Side-chain edits in a minibinder against a bacterial DUF6036 domain-containing protein

A surface that mixes charged, polar and nonpolar groups poses a chemical problem, because a binder must make up for the water it displaces from each. The site on this target, a bacterial DUF6036 domain-containing protein, was such a surface, formed from helices and their adjoining loops.

Target sequence: MRNALDKSGLKKFMRAIAASAPTRGHYRIYITGGGTAVEMGWRESTLDVDLSVDREDVLRDVQAIKEKLNINIELASPADFVPALPGSDDRHVHILTLQNVSFYHYDPYGQFLSKVVRGFEKDLRDADSLIRSGLVVPERMKSLLGRIPKEIYQKYPNLSPSAVERAVLKYLERYPTG

Starting binder sequence: GLSPREQIRQSLRDLHRKVRARHRRAGLEPTPEDEAWAAERSLRFALHLARKLGLSPAEAREIVEEVKREQ

This is the structural model for those sequences.
């Protein structure tokens, strides 16, 4: 049985991955889900940590590391479930670099979109934390949302562009402008 | 196992269920634009599955209409 992951456990995981990484080149790892919430201090622990990578061989020992540390980390990205927003690669938030491995929070705007679209109570609390921390600015979220090419939604058969836009705009009404 | 036709039906039902659940959680009513998008996606998804399962495009269209009538 896997333990809930706290900030200390997340750091142990990051160190273990970096120590086992191939030494040539540079690796980037993007953390989402409950991992961002725990790292930022919004939650004490989580059972839901997702990560994605730019080069898969950085994870060559991940199964052994998960077993040794007794943690549950899944390979998934917000882009698997909602369209990536324009400029997403430039908005990842750096956490730390260990040797040749850099760890980031995945684009907070993409995380926000994923959480609002999913829409369960826990997701909406995380979306609130993204706004109240300043990582997601409502006006900028609206701008990015309007710039998603409709063609990209073809990859997401359960999403309608209109429904996604209306869901996000409705949620953002909670945050008055001015 | 399920026949190819039934596999496509179940996949379409699951897709429609997920869309309805998301609208419900968000407090949204479907619009004509949402329905047009859903119909297009249902057809593309069914055509994709039919190709993989050895069914014709005409059969895929029949299945899409059958599932639509259930709802």
């Amino acid at each position: 049985m896997r333990n809930a992951l706290d900030k200390s456990g997340l750091k142990k995981f990051m160190r273990a991955i970096a120590a086992s990484a191939p030494t040539r080149g540079h690796y980037r790892i993007y953390i989402t889900g409950g991992g961002t919430a725990v790292e930022m201090g919004w939650r004490e622990s989580t059972l839901d940590v997702d990560l994605s990578v730019d080069r898969e061989d950085v994870l060559r020992d991940v199964q052994a590391i998960k077993e040794k540390l007794n943690i549950n980390i899944e390979l998934a990205s917000p882009a698997d479930f909602v369209p990536a927003l324009p400029g997403s690669d430039d908005r990842h938030v750096h956490i730390l670099t260990l040797q040749n491995v850099s760890f980031y929070h995945y684009d907070p705007y993409g995380q926000f979109l994923s959480k609002v679209v999913r829409g369960f109570e826990k997701d909406l609390r995380d979306a609130d934390s993204l706004i109240r921390s300043g990582l997601v600015v409502p006006e900028r979220m609206k701008s990015l949302l309007g710039r998603i090419p409709k063609e990209i939604y073809q990859k997401y058969p359960n999403l309608s562009p209109s429904a996604v836009e209306r869901a996000v705009l409705k949620y953002l009404e909670r945050y008055p402008t001015g | 196992g399920l026949s190819p036709r039934e596999q496509i039906r179940q996949s379409l039902r699951d897709l429609h269920r997920k869309v309805r659940a998301r609208h419900r959680r968000a407090g949204l009513e479907p619009t004509p634009e949402d329905e047009a998008w859903a119909a297009e996606r249902s057809l593309r998804f069914a055509l994709h599955l039919a190709r993989k399962l050895g069914l014709s495009p005409a059969e895929a269209r029949e299945i899409v209409e059958e599932v639509k009538r259930e709802q």

The 71-residue binder met the site with its first two helices and the loop between them. Below, residues numbered above 100 belong to the target and all others to the binder. All structures and effects on binding were computed with a model, not measured. Each variant carried one edit and was compared with its parent, the best design up to that point.

Variant 1. Per the model, R41K probably did not alter affinity for the target. In helix 2, R41 had rested against target Q154 and hydrogen-bonded to its backbone. Lysine did both, and also reached P157 and the Y153 backbone, while binder H23 lost contact with A163. One long, positive side chain apparently stood in for another, and arginine was retained.

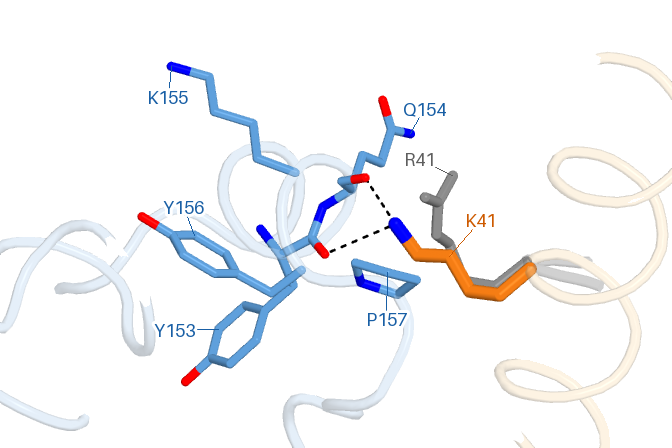
R41K near target Y153, Q154 and P157, with the old side chain in gray, the new one in orange and target residues in blue. Only one of the repeated predictions is pictured each time, with dashes for its possible hydrogen bonds; the text goes by what most predictions agree on, which may be fewer bonds.

Variant 2. As a result of L15D, predicted affinity toward the target fell. L15, in helix 1, had lain against P157 and N158 in a target loop. The model could not place the variant reliably, so its contacts were unknown. A short carboxylate, costly to strip of water, was probably a poor cover for the proline ring. Leucine stayed.

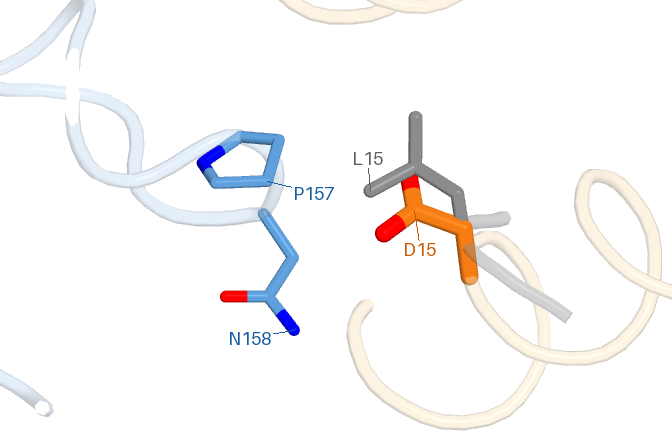
L15D beside target P157 and N158.

Variant 3. The W37I variant, set against the parent, was predicted to be a weaker binder. From helix 2, W37 had contacted target Y153, S160 and P161 and hydrogen-bonded to the L159 backbone. No dependable arrangement emerged for the variant, but isoleucine lacks both the broad ring and the NH donor of tryptophan, and either loss could have mattered. The edit was dropped.

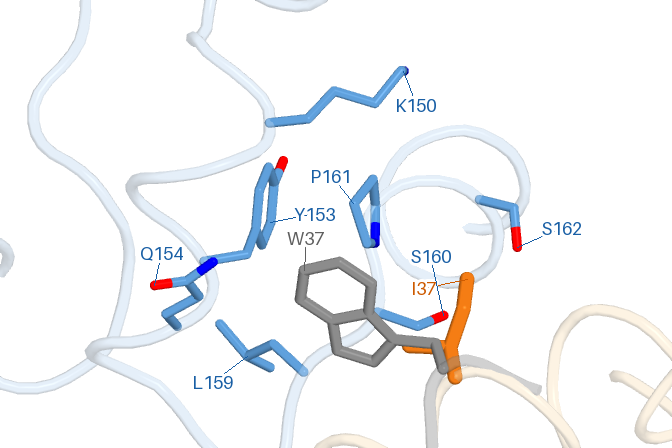
W37I with target Y153, L159, S160 and P161.

Variant 4. Per the model, R22F probably boosted affinity greatly. R22, in helix 1, had touched target V117 and L159. Phenylalanine kept both and added A163, V164 and A167. These side chains are all nonpolar, so an uncharged ring likely suited them much better than arginine had. The gain came although binder H23 left A163 and A26 lost its backbone hydrogen bond to K170. This variant became the parent.

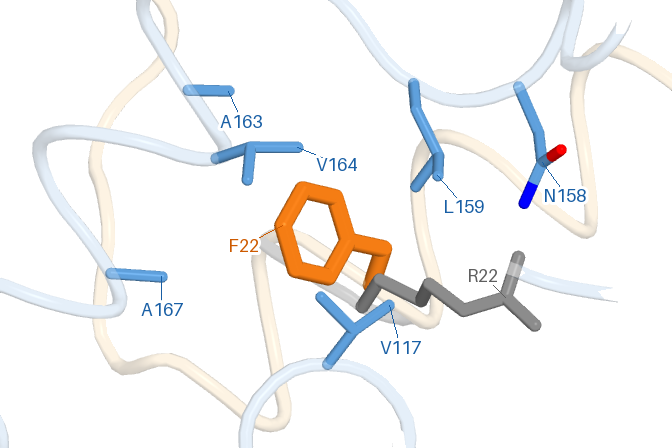
R22F among target V117, L159, A163, V164 and A167.

Variant 5. As a result of L28D, much predicted affinity was lost. L28, in the binder loop, had nestled against A163, R166 and A167 on a target helix. Aspartate exchanged this packing for a salt bridge to R166, and hydrogen bonds appeared from binder A26 to K170 and from D34 to S162. The new polar contacts apparently could not repay the loss of nonpolar cover, and leucine was kept.

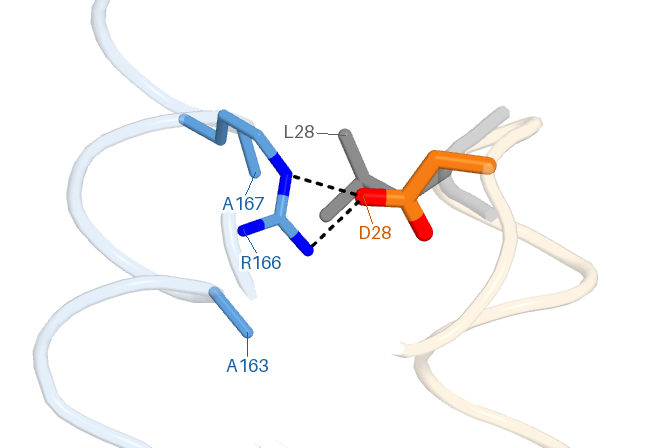
L28D beside target A163, R166 and A167.

Variant 6. The F45I variant, set against the parent, was a stronger binder in the model. F45, in helix 2, had made no persistent contact with the target, whereas isoleucine settled against P157. Both side chains are hydrophobic, so the advantage probably lay in how the smaller, branched one fitted the proline. F45I was carried forward with R22F.

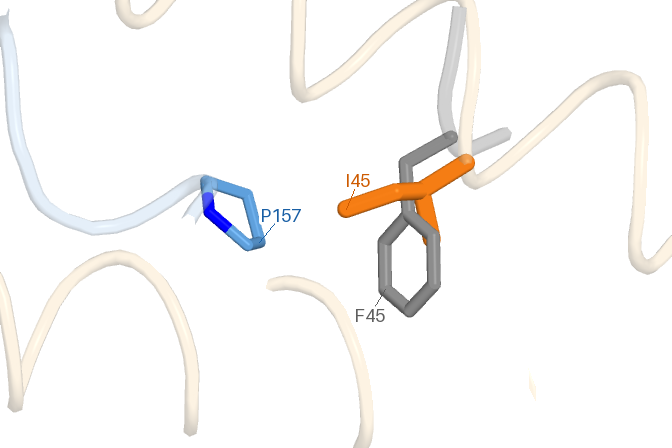
F45I next to target P157.

Variant 7. Per the model, L28V probably left affinity unchanged. Valine preserved the binder loop's packing against target R166 and A167 but no longer reached A163, and the backbone of binder E29 gained a hydrogen bond to R166. A smaller side chain seemed acceptable here provided it was nonpolar. The parent kept leucine.

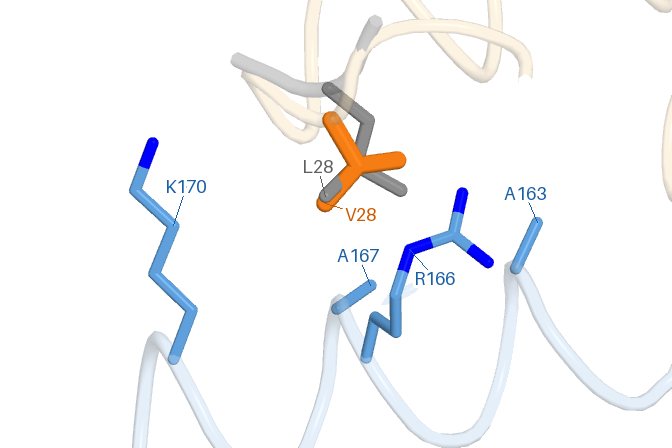
L28V with target A163, R166, A167 and K170.

Variant 8. As a result of V19L, computed affinity dropped sharply. Both residues touched target N158 from helix 1, but their neighbors fared differently. Binder L15 lost N158, and F22 and W37 both lost their packing against L159, although E29 gained a backbone hydrogen bond to R166. The longer leucine may have acted as a wedge, holding the target loop away from these side chains. Valine remained.

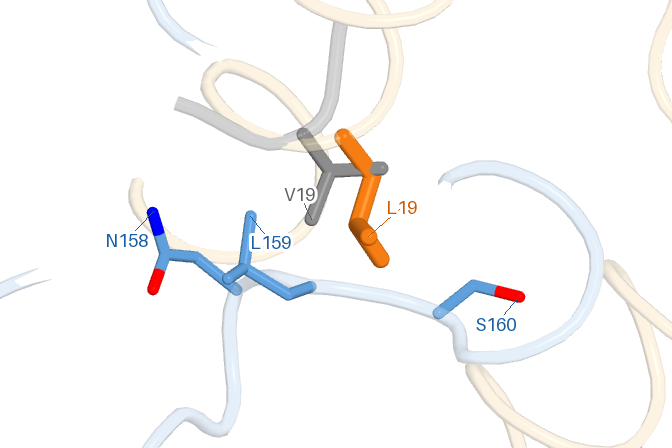
V19L beside target N158, L159 and S160.

Variant 9. The R41M variant, set against the parent, was predicted to bind more strongly. In this parent, R41 lay against target Q154 and P157 and hydrogen-bonded to the Q154 backbone. Methionine kept the packing and gave up the bond. Taken with the neutral lysine result, this suggested that a long, flexible side chain served best without a charge to desolvate. R41M joined the parent.

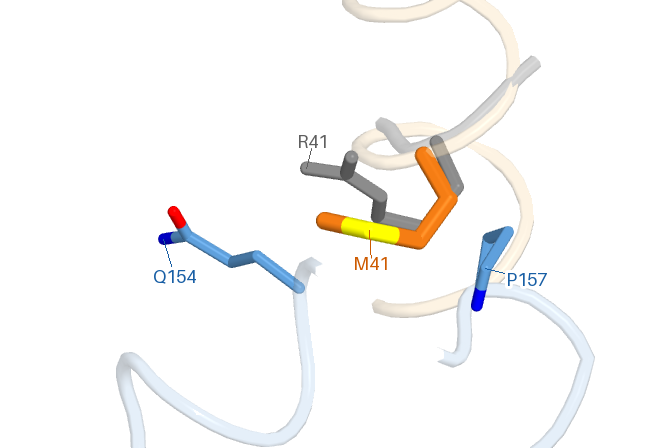
R41M with target Q154 and P157.

Variant 10. Per the model, D34W probably lowered affinity by a wide margin. D34, in helix 2, had formed a hydrogen bond with target S160 and a salt bridge with R166. Tryptophan spread over N158, L159, S160 and A163 but made neither bond, and binder E33 lost contact with S162. Wider contact was apparently no substitute for well-matched polar partners, so aspartate stayed.

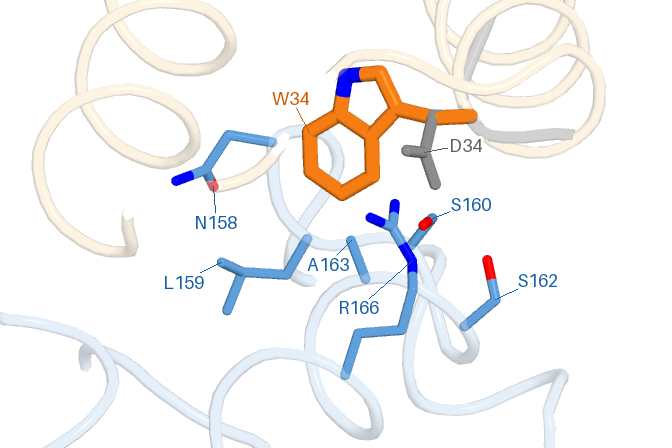
D34W among target N158, L159, S160, A163 and R166.

Variant 11. As a result of K18E, predicted affinity was neither gained nor lost. Lysine and glutamate each leaned on target N158 from helix 1, and neither formed a salt bridge with the target. Charge seemed to matter little beside this neutral amide. The edit was not adopted.

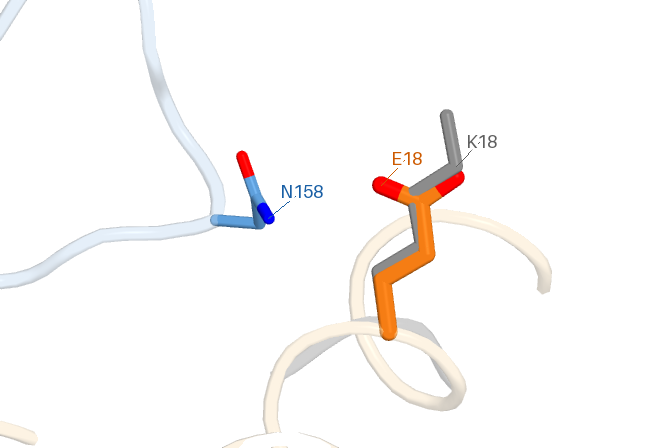
K18E next to target N158.

Variant 12. The T31L variant, set against the parent, was an equivalent binder in the model. T31, in the binder loop, had only grazed target R166, while leucine packed against it. The contacts did not explain why this brought no benefit, and threonine was retained.

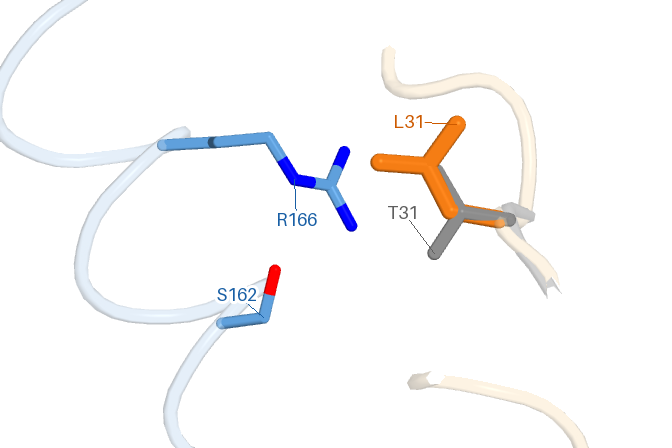
T31L near target S162 and R166.

Variant 13. Per the model, L28V, now made in the parent carrying M41, probably did not alter affinity. Valine again held target R166 and A167 and gave up A163, and this time binder A26 lost its backbone hydrogen bond to K170. The tolerance for valine thus extended to a second background, but the parent was unchanged.

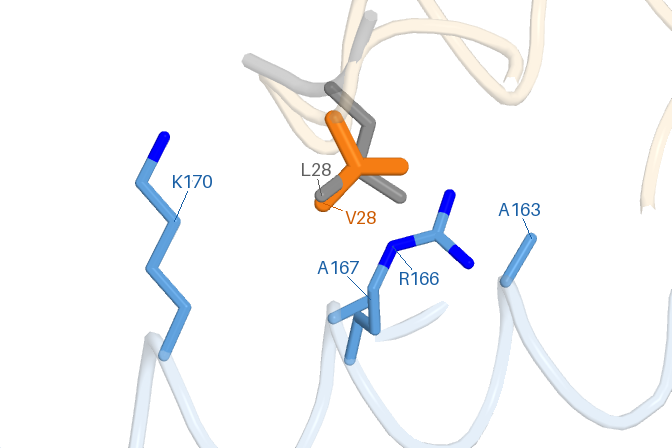
L28V beside target A163, R166, A167 and K170.

Variant 14. As a result of R25W, modelled affinity declined. R25, in helix 1, had hydrogen-bonded to the backbone of target R118 and lain against F120. Tryptophan instead contacted V116 and G119 and bonded to the G119 backbone. A positive guanidinium group can pair favorably with an aromatic ring, which may have made the original arrangement the better one. Arginine was kept.

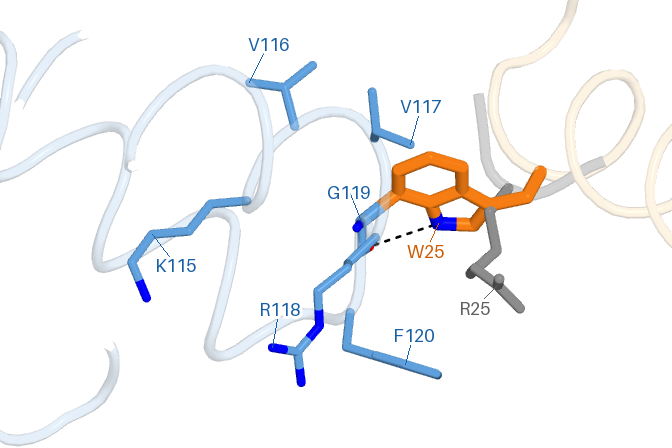
R25W with target V116, R118, G119 and F120.

Variant 15. The L28E variant, set against the parent, was expected to be a weaker binder. Like aspartate, glutamate traded packing against target A163, R166 and A167 for a salt bridge to R166. Binder D34 gained a hydrogen bond to S162, but F22 lost A167, and the A26 and G27 backbones both released K170. This again suggested that nonpolar contact was worth more here than a charge pair, and the edit was set aside.

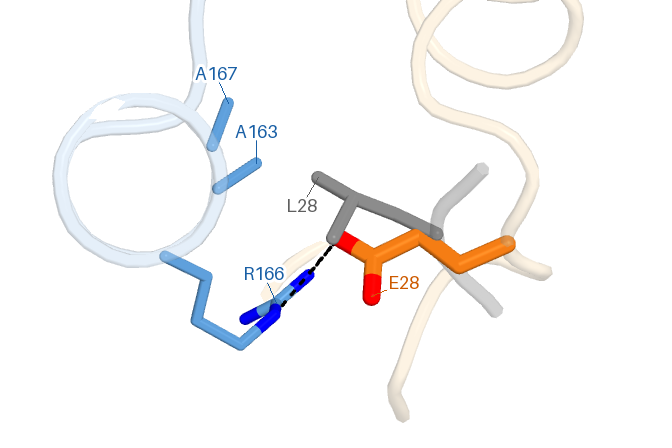
L28E near target A163, R166 and A167.

The best design was variant 9, which carried R22F+R41M+F45I. It was predicted to bind far more strongly than the starting design, and its interface was modelled with confidence.

Final binder sequence: GLSPREQIRQSLRDLHRKVRAFHRRAGLEPTPEDEAWAAEMSLRIALHLARKLGLSPAEAREIVEEVKREQ

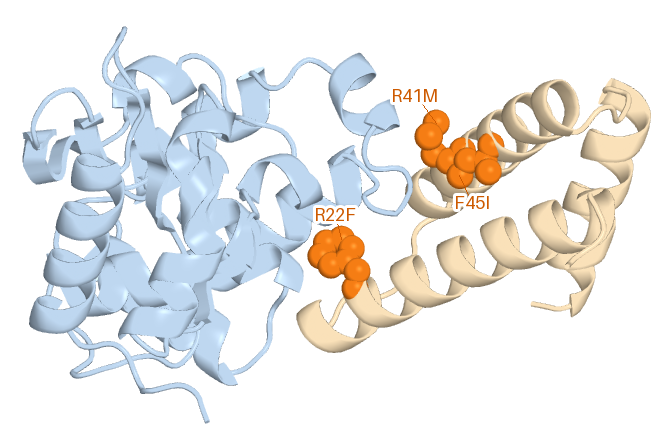
The whole final complex, with the target in pale blue, the binder in pale orange and the side chains of R22F+R41M+F45I as orange spheres.

Overall, the predictions favored nonpolar side chains at two parts of this target. On the patch around V117, L159, A163 and A167, they preferred phenylalanine at binder position 22, with leucine or valine at 28. Around target P157, they preferred leucine at 15, methionine at 41 and isoleucine at 45. They also favored keeping three binder residues that combined packing with hydrogen bonding: R25 at target R118 and F120, D34 at S160 and R166, and W37 along the loop leading to P161. Positions 18 and 31 tolerated the one edit tried at each.

The changes to avoid, by these predictions, were aspartate at 15, either acid at 28, the larger leucine in place of V19, the smaller isoleucine in place of W37, and tryptophan at 25 or 34. A new salt bridge or a broader contact did not raise predicted affinity when it displaced an interaction that already suited the site.